The target is acyl carrier protein from Stenotrophomonas.

Target sequence: MKGNLRERDALSPTGFYDQYYADSGLDQEIVGELLEHVADELRLPSGKLRPGDRFSKELSPGEAHSWDSGYGVLIFELQSLARKRGIAVDRRVDSLDDYIRIMAGIY

Starting binder sequence: SKDEEVTKKIFALIKDVIENARGGEAEYFAYINQFVALIEQIEDEDLQKRLAKEFFFVLEAKAQ

Co-folded model of the target and the binder:
């Protein structure tokens, strides 16, 4: 539900990491940077984002244009970085968690 | 310019997606690989972002 994003309590970048990624083994600074980057590209408040949010649903810019977002830029960046590192990303990036885990694994 | 030449190739790729893509998963990644190889040659970062938005708009519509 697109409207549910706005009803959430805001988390600081530290709060987001502590709640969802503390036991992940991922670098806290990298996770925070990725969260902020996604939020900036999509023009969404970073504190309202959650790992399970899907680019085509909760993170969609509008009802009729779910694919007309910054998603294309994020995926182009992910695939380009993976290519530079010799890594094949052959699964769809559907959620914020997918993006964070794949990108953090490429860093 | 180099960006103009590469942009023409990217629009040809977009046209191919519009006309021929069927939405299969292997096809999806094959188109992405072709796009990434072209977009890396673009020097203008704002142009890169605009082309990525155009390309993925079309590609994701086919994958629906």
């Amino acid at each position: 539900m697109k409207g549910n994003l706005r009803e959430r309590d805001a988390l600081s970048p530290t709060g987001f990491y502590d709640q969802y990624y503390a036991d992940s083994g991922l670098d806290q600074e990298i996770v925070g940077e990725l969260l902020e980057h996604v939020a900036d590209e999509l023009r969404l408040p970073s504190g309202k984002l959650r790992p399970g949010d899907r680019f085509s649903k909760e993170l969609s810019p509008g009802e009729a244009h779910s694919w007309d977002s910054g998603y294309g830029v994020l995926i182009f960046e992910l695939q380009s970085l993976a290519r530079k590192r010799g890594i094949a990303v052959d699964r769809r990036v559907d959620s914020l968690d997918d993006y964070i885990r794949i990108m953090a694994g490429i860093y | 310019s180099k960006d103009e030449e590469v942009t023409k190739k990217i629009f040809a790729l977009i046209k191919d997606v519009i006309e021929n893509a069927r939405g299969g998963e292997a096809e999806y990644f094959a188109y992405i690989n072709q796009f990434v190889a072209l977009i890396e040659q673009i020097e203008d970062e704002d142009l890169q972002k605009r082309l990525a938005k155009e390309f993925f708009f079309v590609l994701e519509a086919k994958a629906q």

All structures and binding outcomes described here are computed predictions, not measurements.

With the starting binder as the template (the best design so far), is mutating Gln34 to Arg enhancing, neutral or detrimental for predicted affinity? Neutral. This position on binder helix 2 makes no lasting contact with the target as either glutamine or arginine, so the added positive charge appears to have no partner. The template is unchanged.

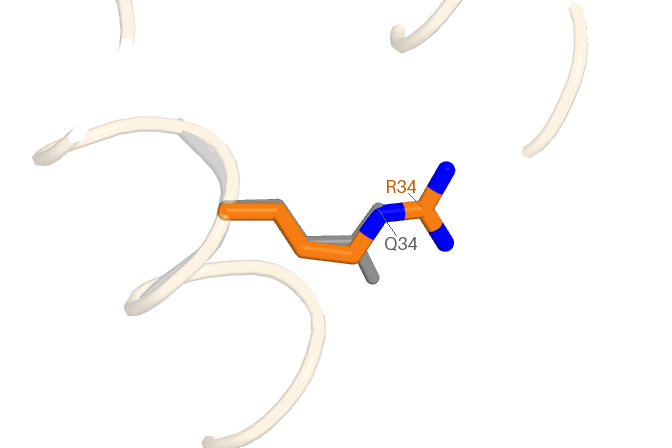
Gln34 to Arg, with the old side chain in gray and the new in orange; target residues, blue in the close-ups, are too distant to appear here. Only one of the repeated predictions is pictured each time, with dashes for its possible hydrogen bonds; the description keeps to bonds found in a majority of the models.

What does mutating Ile32 to Ser mean for target engagement? Weaker engagement is predicted. From helix 2, Ile32 rests against the target's Gln79, which serine only grazes. The small, polar side chain probably lacks the hydrocarbon surface needed to cover that glutamine, and the template keeps isoleucine.

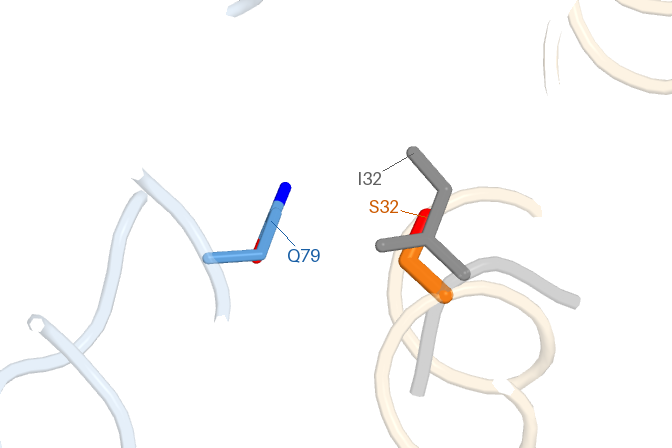
Ile32 to Ser, shown with the target's Gln79.

If Ala37 to Trp were the only difference from the template, would binding remain the same? Yes, it is expected to stay about the same. Alanine at this helix 2 position just brushes the target's Arg83, whereas tryptophan lies against it. The binder's Lys53 also gains contact with the target's Asp68 and Ser69, and its Phe57 with the target's His65. The extra contact brings no clear benefit, so the mutation is not kept.

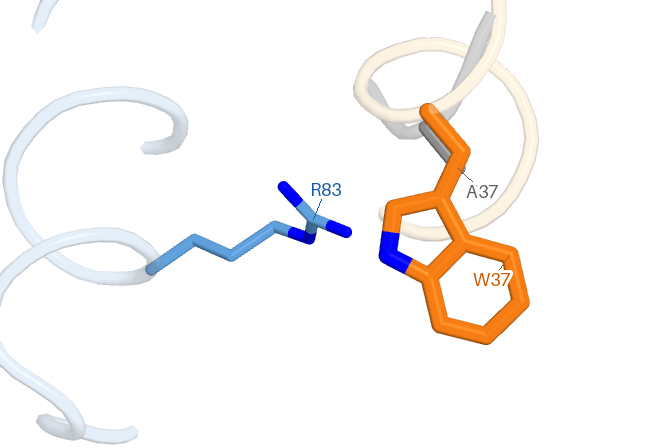
Ala37 to Trp, shown with the target's Arg83.

Classify the effect of Phe29 to Val on predicted affinity: enhancing, neutral or detrimental? Strongly detrimental. Phe29, on helix 2, lies along the target loop formed by Asp90, Arg91 and Arg92. With valine, the binder can no longer be placed reliably on the target. A short, branched side chain probably cannot span the loop as the broad aromatic ring does. Phe29 stays.

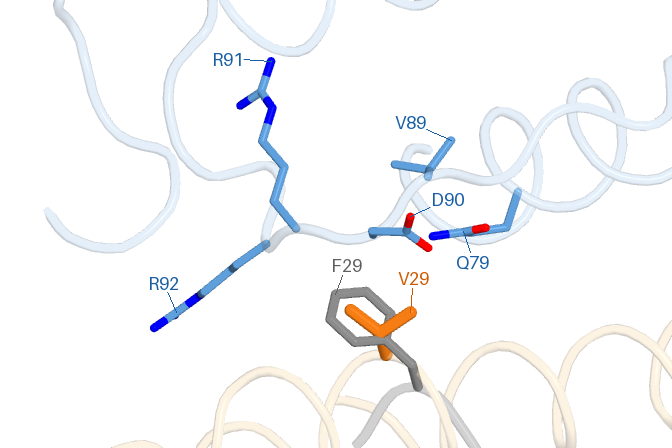
Phe29 to Val, with the target's Gln79, Val89, Asp90, Arg91 and Arg92.

Predict the consequence of Glu60 to Trp for target engagement. Much weaker engagement is expected. Glu60, on helix 3, sits against the target's Tyr71 and forms a salt bridge with its Arg92, while the variant has no dependable bound arrangement. Tryptophan removes the negative charge and adds considerable bulk, and either could contribute. The template retains glutamate.

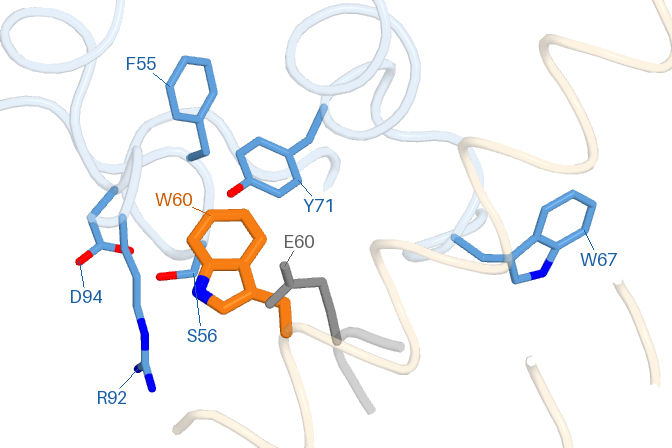
Glu60 to Trp, with target residues including Trp67, Tyr71 and Arg92.

Would binding stay the same if the template differed only by Glu40 to Asp? No, it is predicted to decrease. Glu40, on helix 2, makes a hydrogen bond to the target's Ser80 and a salt bridge with its Arg83. Aspartate preserves the hydrogen bond but loses the salt bridge. It has the same charge and is one methylene group shorter, which suggests that reach matters here. The variant is set aside.

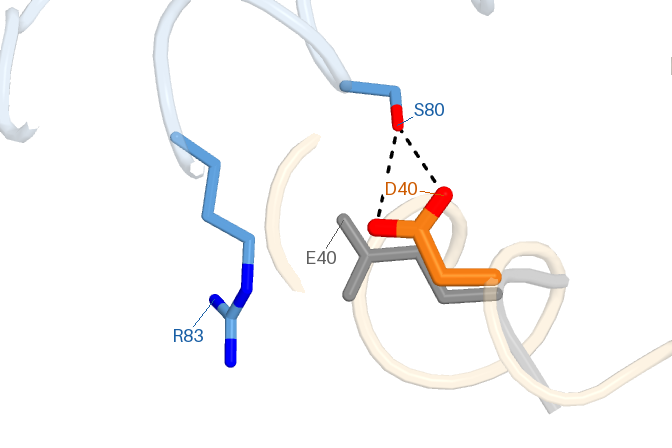
Glu40 to Asp, beside the target's Ser80 and Arg83.

Is Glu40 to Tyr enhancing, neutral or detrimental for modelled affinity? Detrimental. Tyrosine leans on the target's Arg83 but gives up both the salt bridge to it and the hydrogen bond to the target's Ser80. Elsewhere, the binder's Lys53 comes into contact with the target's Asp68. The new packing seems a poor substitute for the polar interactions, and Glu40 remains.

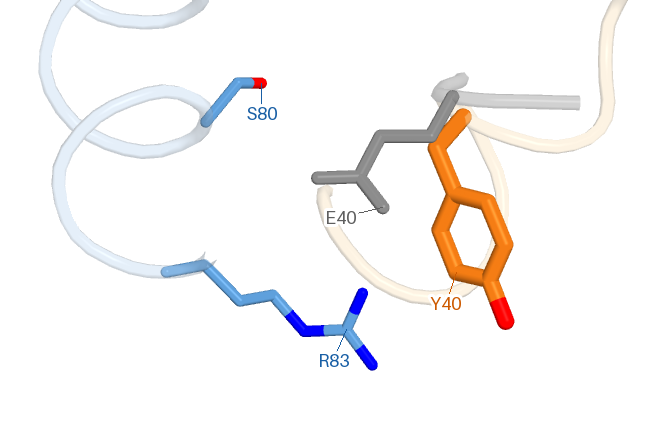
Glu40 to Tyr, beside the target's Ser80 and Arg83.

How should target engagement respond to Phe29 to His? It is predicted to weaken greatly. In place of phenylalanine's fit against the target's Asp90, Arg91 and Arg92, there is no trustworthy bound structure. Histidine is aromatic but smaller and more polar, so a ring alone appears insufficient. Together with the valine result, this points to a need for a large nonpolar face, and the template keeps Phe29.

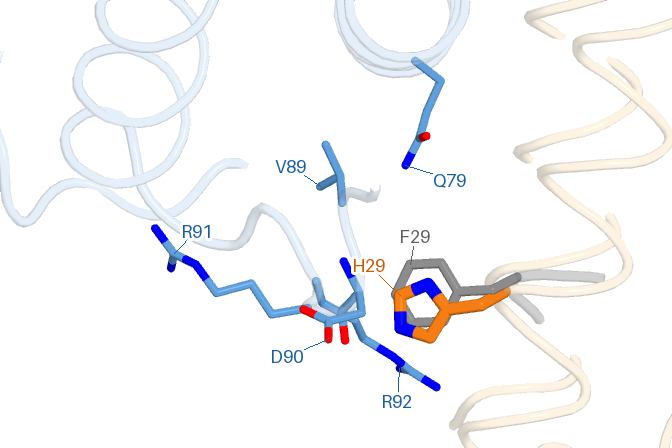
Phe29 to His, with the target's Gln79 and its loop from Val89 to Arg92.

If Tyr28 to His were the only mutation, would binding remain the same? Yes, predicted binding is about equal. On helix 2, tyrosine and histidine both lie against the target's Arg92. Either flat ring seems to serve beside the arginine, so histidine is tolerated here although it is not at the next position. With nothing gained, Tyr28 stays.

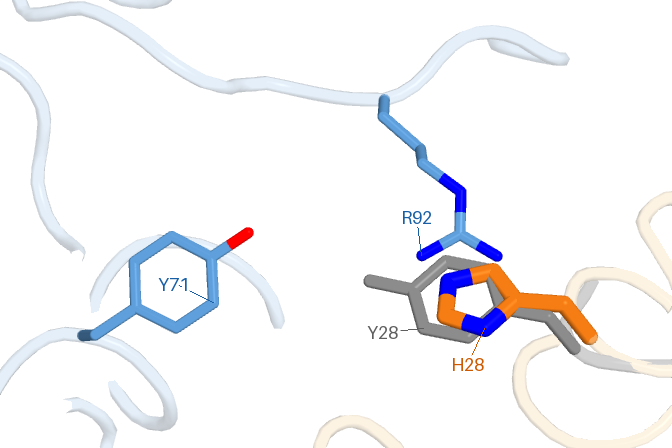
Tyr28 to His, shown with the target's Tyr71 and Arg92.

How would you classify Glu60 to Tyr for computed affinity: enhancing, neutral or detrimental? Detrimental. Tyrosine maintains contact with the target's Tyr71 and reaches its Phe55 and Ser56, with hydrogen bonding to Ser56 that includes the backbone. The binder's Val36 also meets the target's Arg83. However, the salt bridge to the target's Arg92 is gone. Both aromatic replacements fare worse than glutamate, suggesting that the charge pair is worth more than added surface. Glu60 is retained.

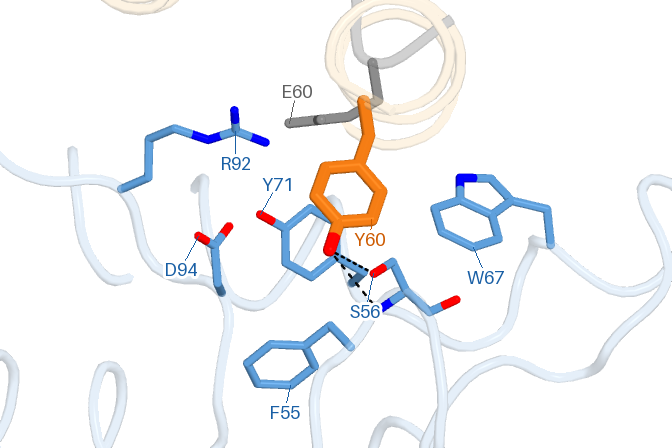
Glu60 to Tyr, with target residues including Phe55, Ser56, Tyr71 and Arg92.

Predict what Ala37 to Gly does to target engagement. Essentially no change is expected. Like alanine, glycine makes only glancing contact with the target's Arg83, so the lost methyl group probably contributes little. The binder's Asn33 gains a hydrogen bond to that arginine, and its Phe35 meets the target's Phe76, without a clear overall benefit. The template stands.

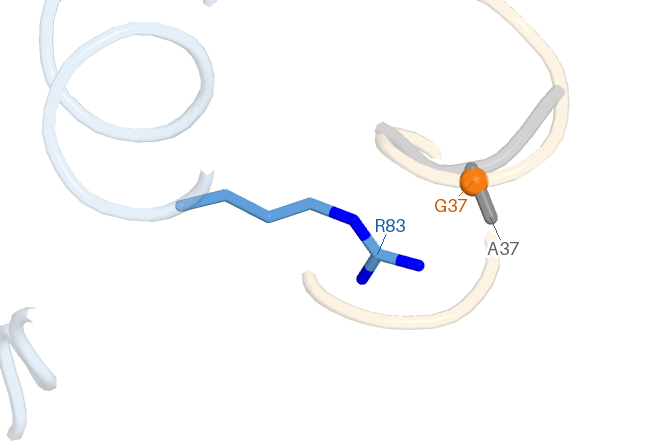
Ala37 to Gly, shown with the target's Arg83.

With Glu54 to Leu as the only difference from the template, would binding remain the same? No, it is predicted to increase. Neither residue at this helix 3 position holds a steady contact with the target, but the neighboring Lys53 now lies against the target's Asp68 and Ser69 and forms a salt bridge with Asp68. Removing an adjacent negative charge may free the lysine to pair with the target, although this is an inference. The variant becomes the template.

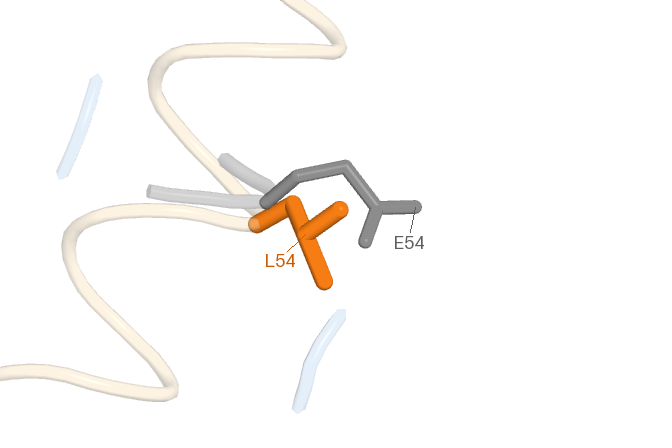
Glu54 to Leu, with no target residue near enough to be drawn.

On the template that now carries Leu54, is Phe11 to Met enhancing, neutral or detrimental for predicted affinity? Neutral. Position 11 lies on helix 1, and neither side chain engages the target consistently. Exchanging one hydrophobic residue for another seems to be tolerated there, and the mutation is not carried forward.

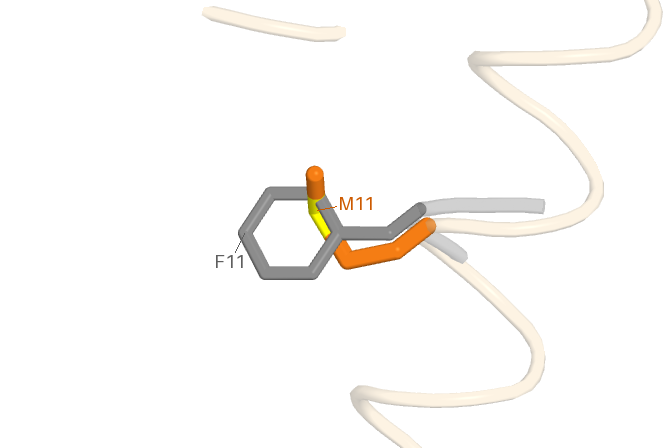
Phe11 to Met, with no target residue close enough to show.

What is the consequence of Ala37 to Pro for target engagement? Much stronger engagement is predicted. Proline settles against the target's Arg83, which alanine only skims, and the binder's Glu40 gains packing against the target's Ser80. Contact alone does not explain so large a gain, since tryptophan also reaches Arg83, on the earlier template, without benefit. Proline restricts the backbone and often bends a helix, so it may adjust how helix 2 meets the target. Pro37 joins Leu54 in the template.

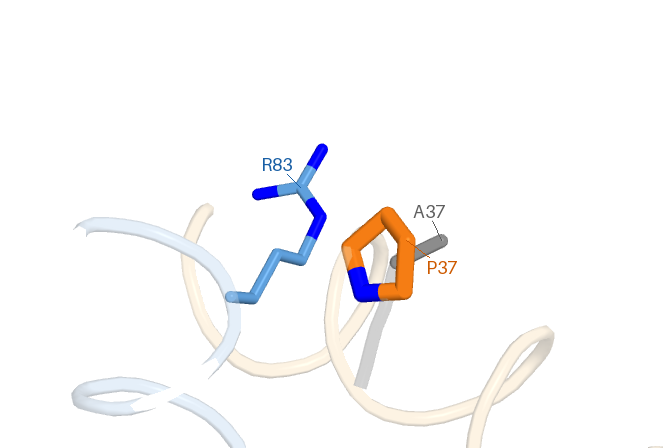
Ala37 to Pro, shown with the target's Arg83.

If Val36 to Arg were the only change to this template, would binding remain the same? No, it is predicted to fall sharply. Val36, on helix 2, nestles against the target's Gln79 and Ser80, and the arginine variant yields no reliable placement on the target. A long, charged side chain may crowd this spot and be repelled by the target's nearby Arg83. Valine stays.

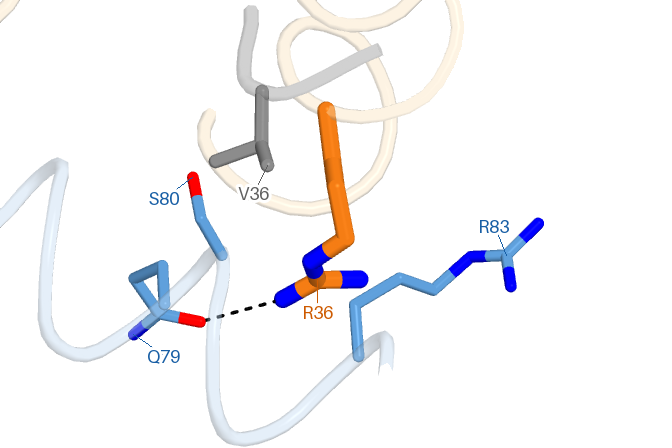
Val36 to Arg, with the target's Gln79, Ser80 and Arg83.

Classify the effect of Ile39 to Ala on modelled affinity: enhancing, neutral or detrimental? Enhancing. Alanine preserves isoleucine's contact with the target's Phe76, and the binder's Phe35, Val36 and Glu40, its neighbors on helix 2, now touch that ring too. The smaller side chain plausibly lets the helix close in around Phe76. Ala39 is carried into the template.

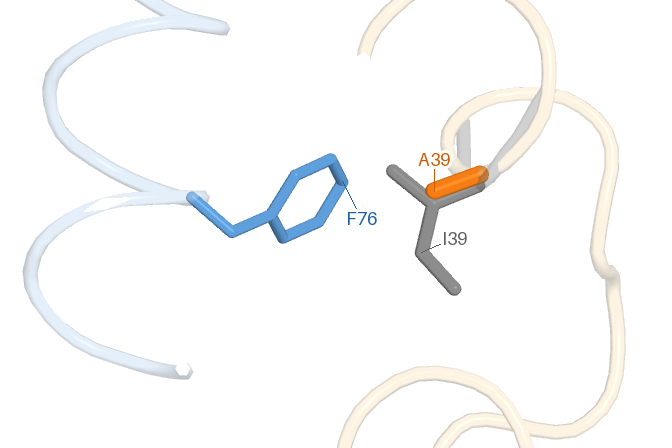
Ile39 to Ala, shown with the target's Phe76.

The best design overall combines Glu54 to Leu, Ala37 to Pro and Ile39 to Ala. It is predicted to bind far better than the starting binder, and its interface is modelled with confidence.

Final binder sequence: SKDEEVTKKIFALIKDVIENARGGEAEYFAYINQFVPLAEQIEDEDLQKRLAKLFFFVLEAKAQ

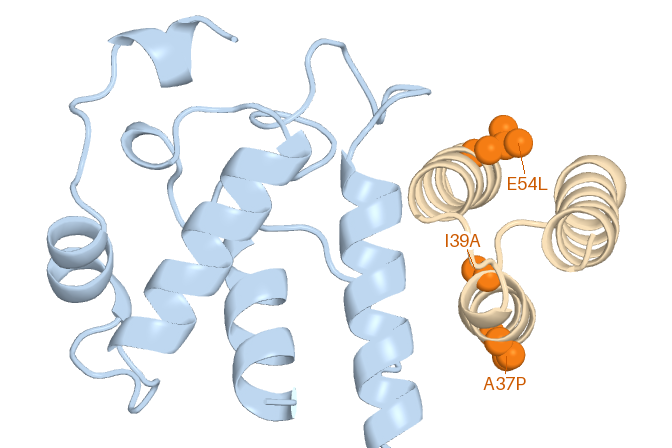
The final complex, with the target in pale blue, the binder in pale orange, and Pro37, Ala39 and Leu54 as orange spheres.

Against this target, the predictions favor a binder that gathers helices 2 and 3 around the target's Phe76, using Phe35, Val36, Ala39, Glu40, Gln48, Ala52 and Phe56. Nonpolar side chains of suitable size appear important: a broad phenylalanine at 29 for the target's Asp90 to Arg92 loop, isoleucine at 32 and valine at 36 beside the target's Gln79, and a small alanine at 39. Glutamates are favored at binder positions 40 and 60, where they pair with the target's Arg83 and Arg92, respectively.

Proline is preferred at binder position 37 and leucine at 54. In the final model, Leu54 joins the binder's Phe57 against the target's Trp67, while Lys53 no longer pairs with the target's Asp68, so leucine's benefit may have more than one source. The mutations tried at binder positions 11, 28 and 34 make little difference.

The predictions argue against smaller or more polar residues at 29 and 32, a long positive side chain at 36, a shorter acid at 40, and trading the glutamate at 40 or 60 for an aromatic ring, even one that touches more of the target.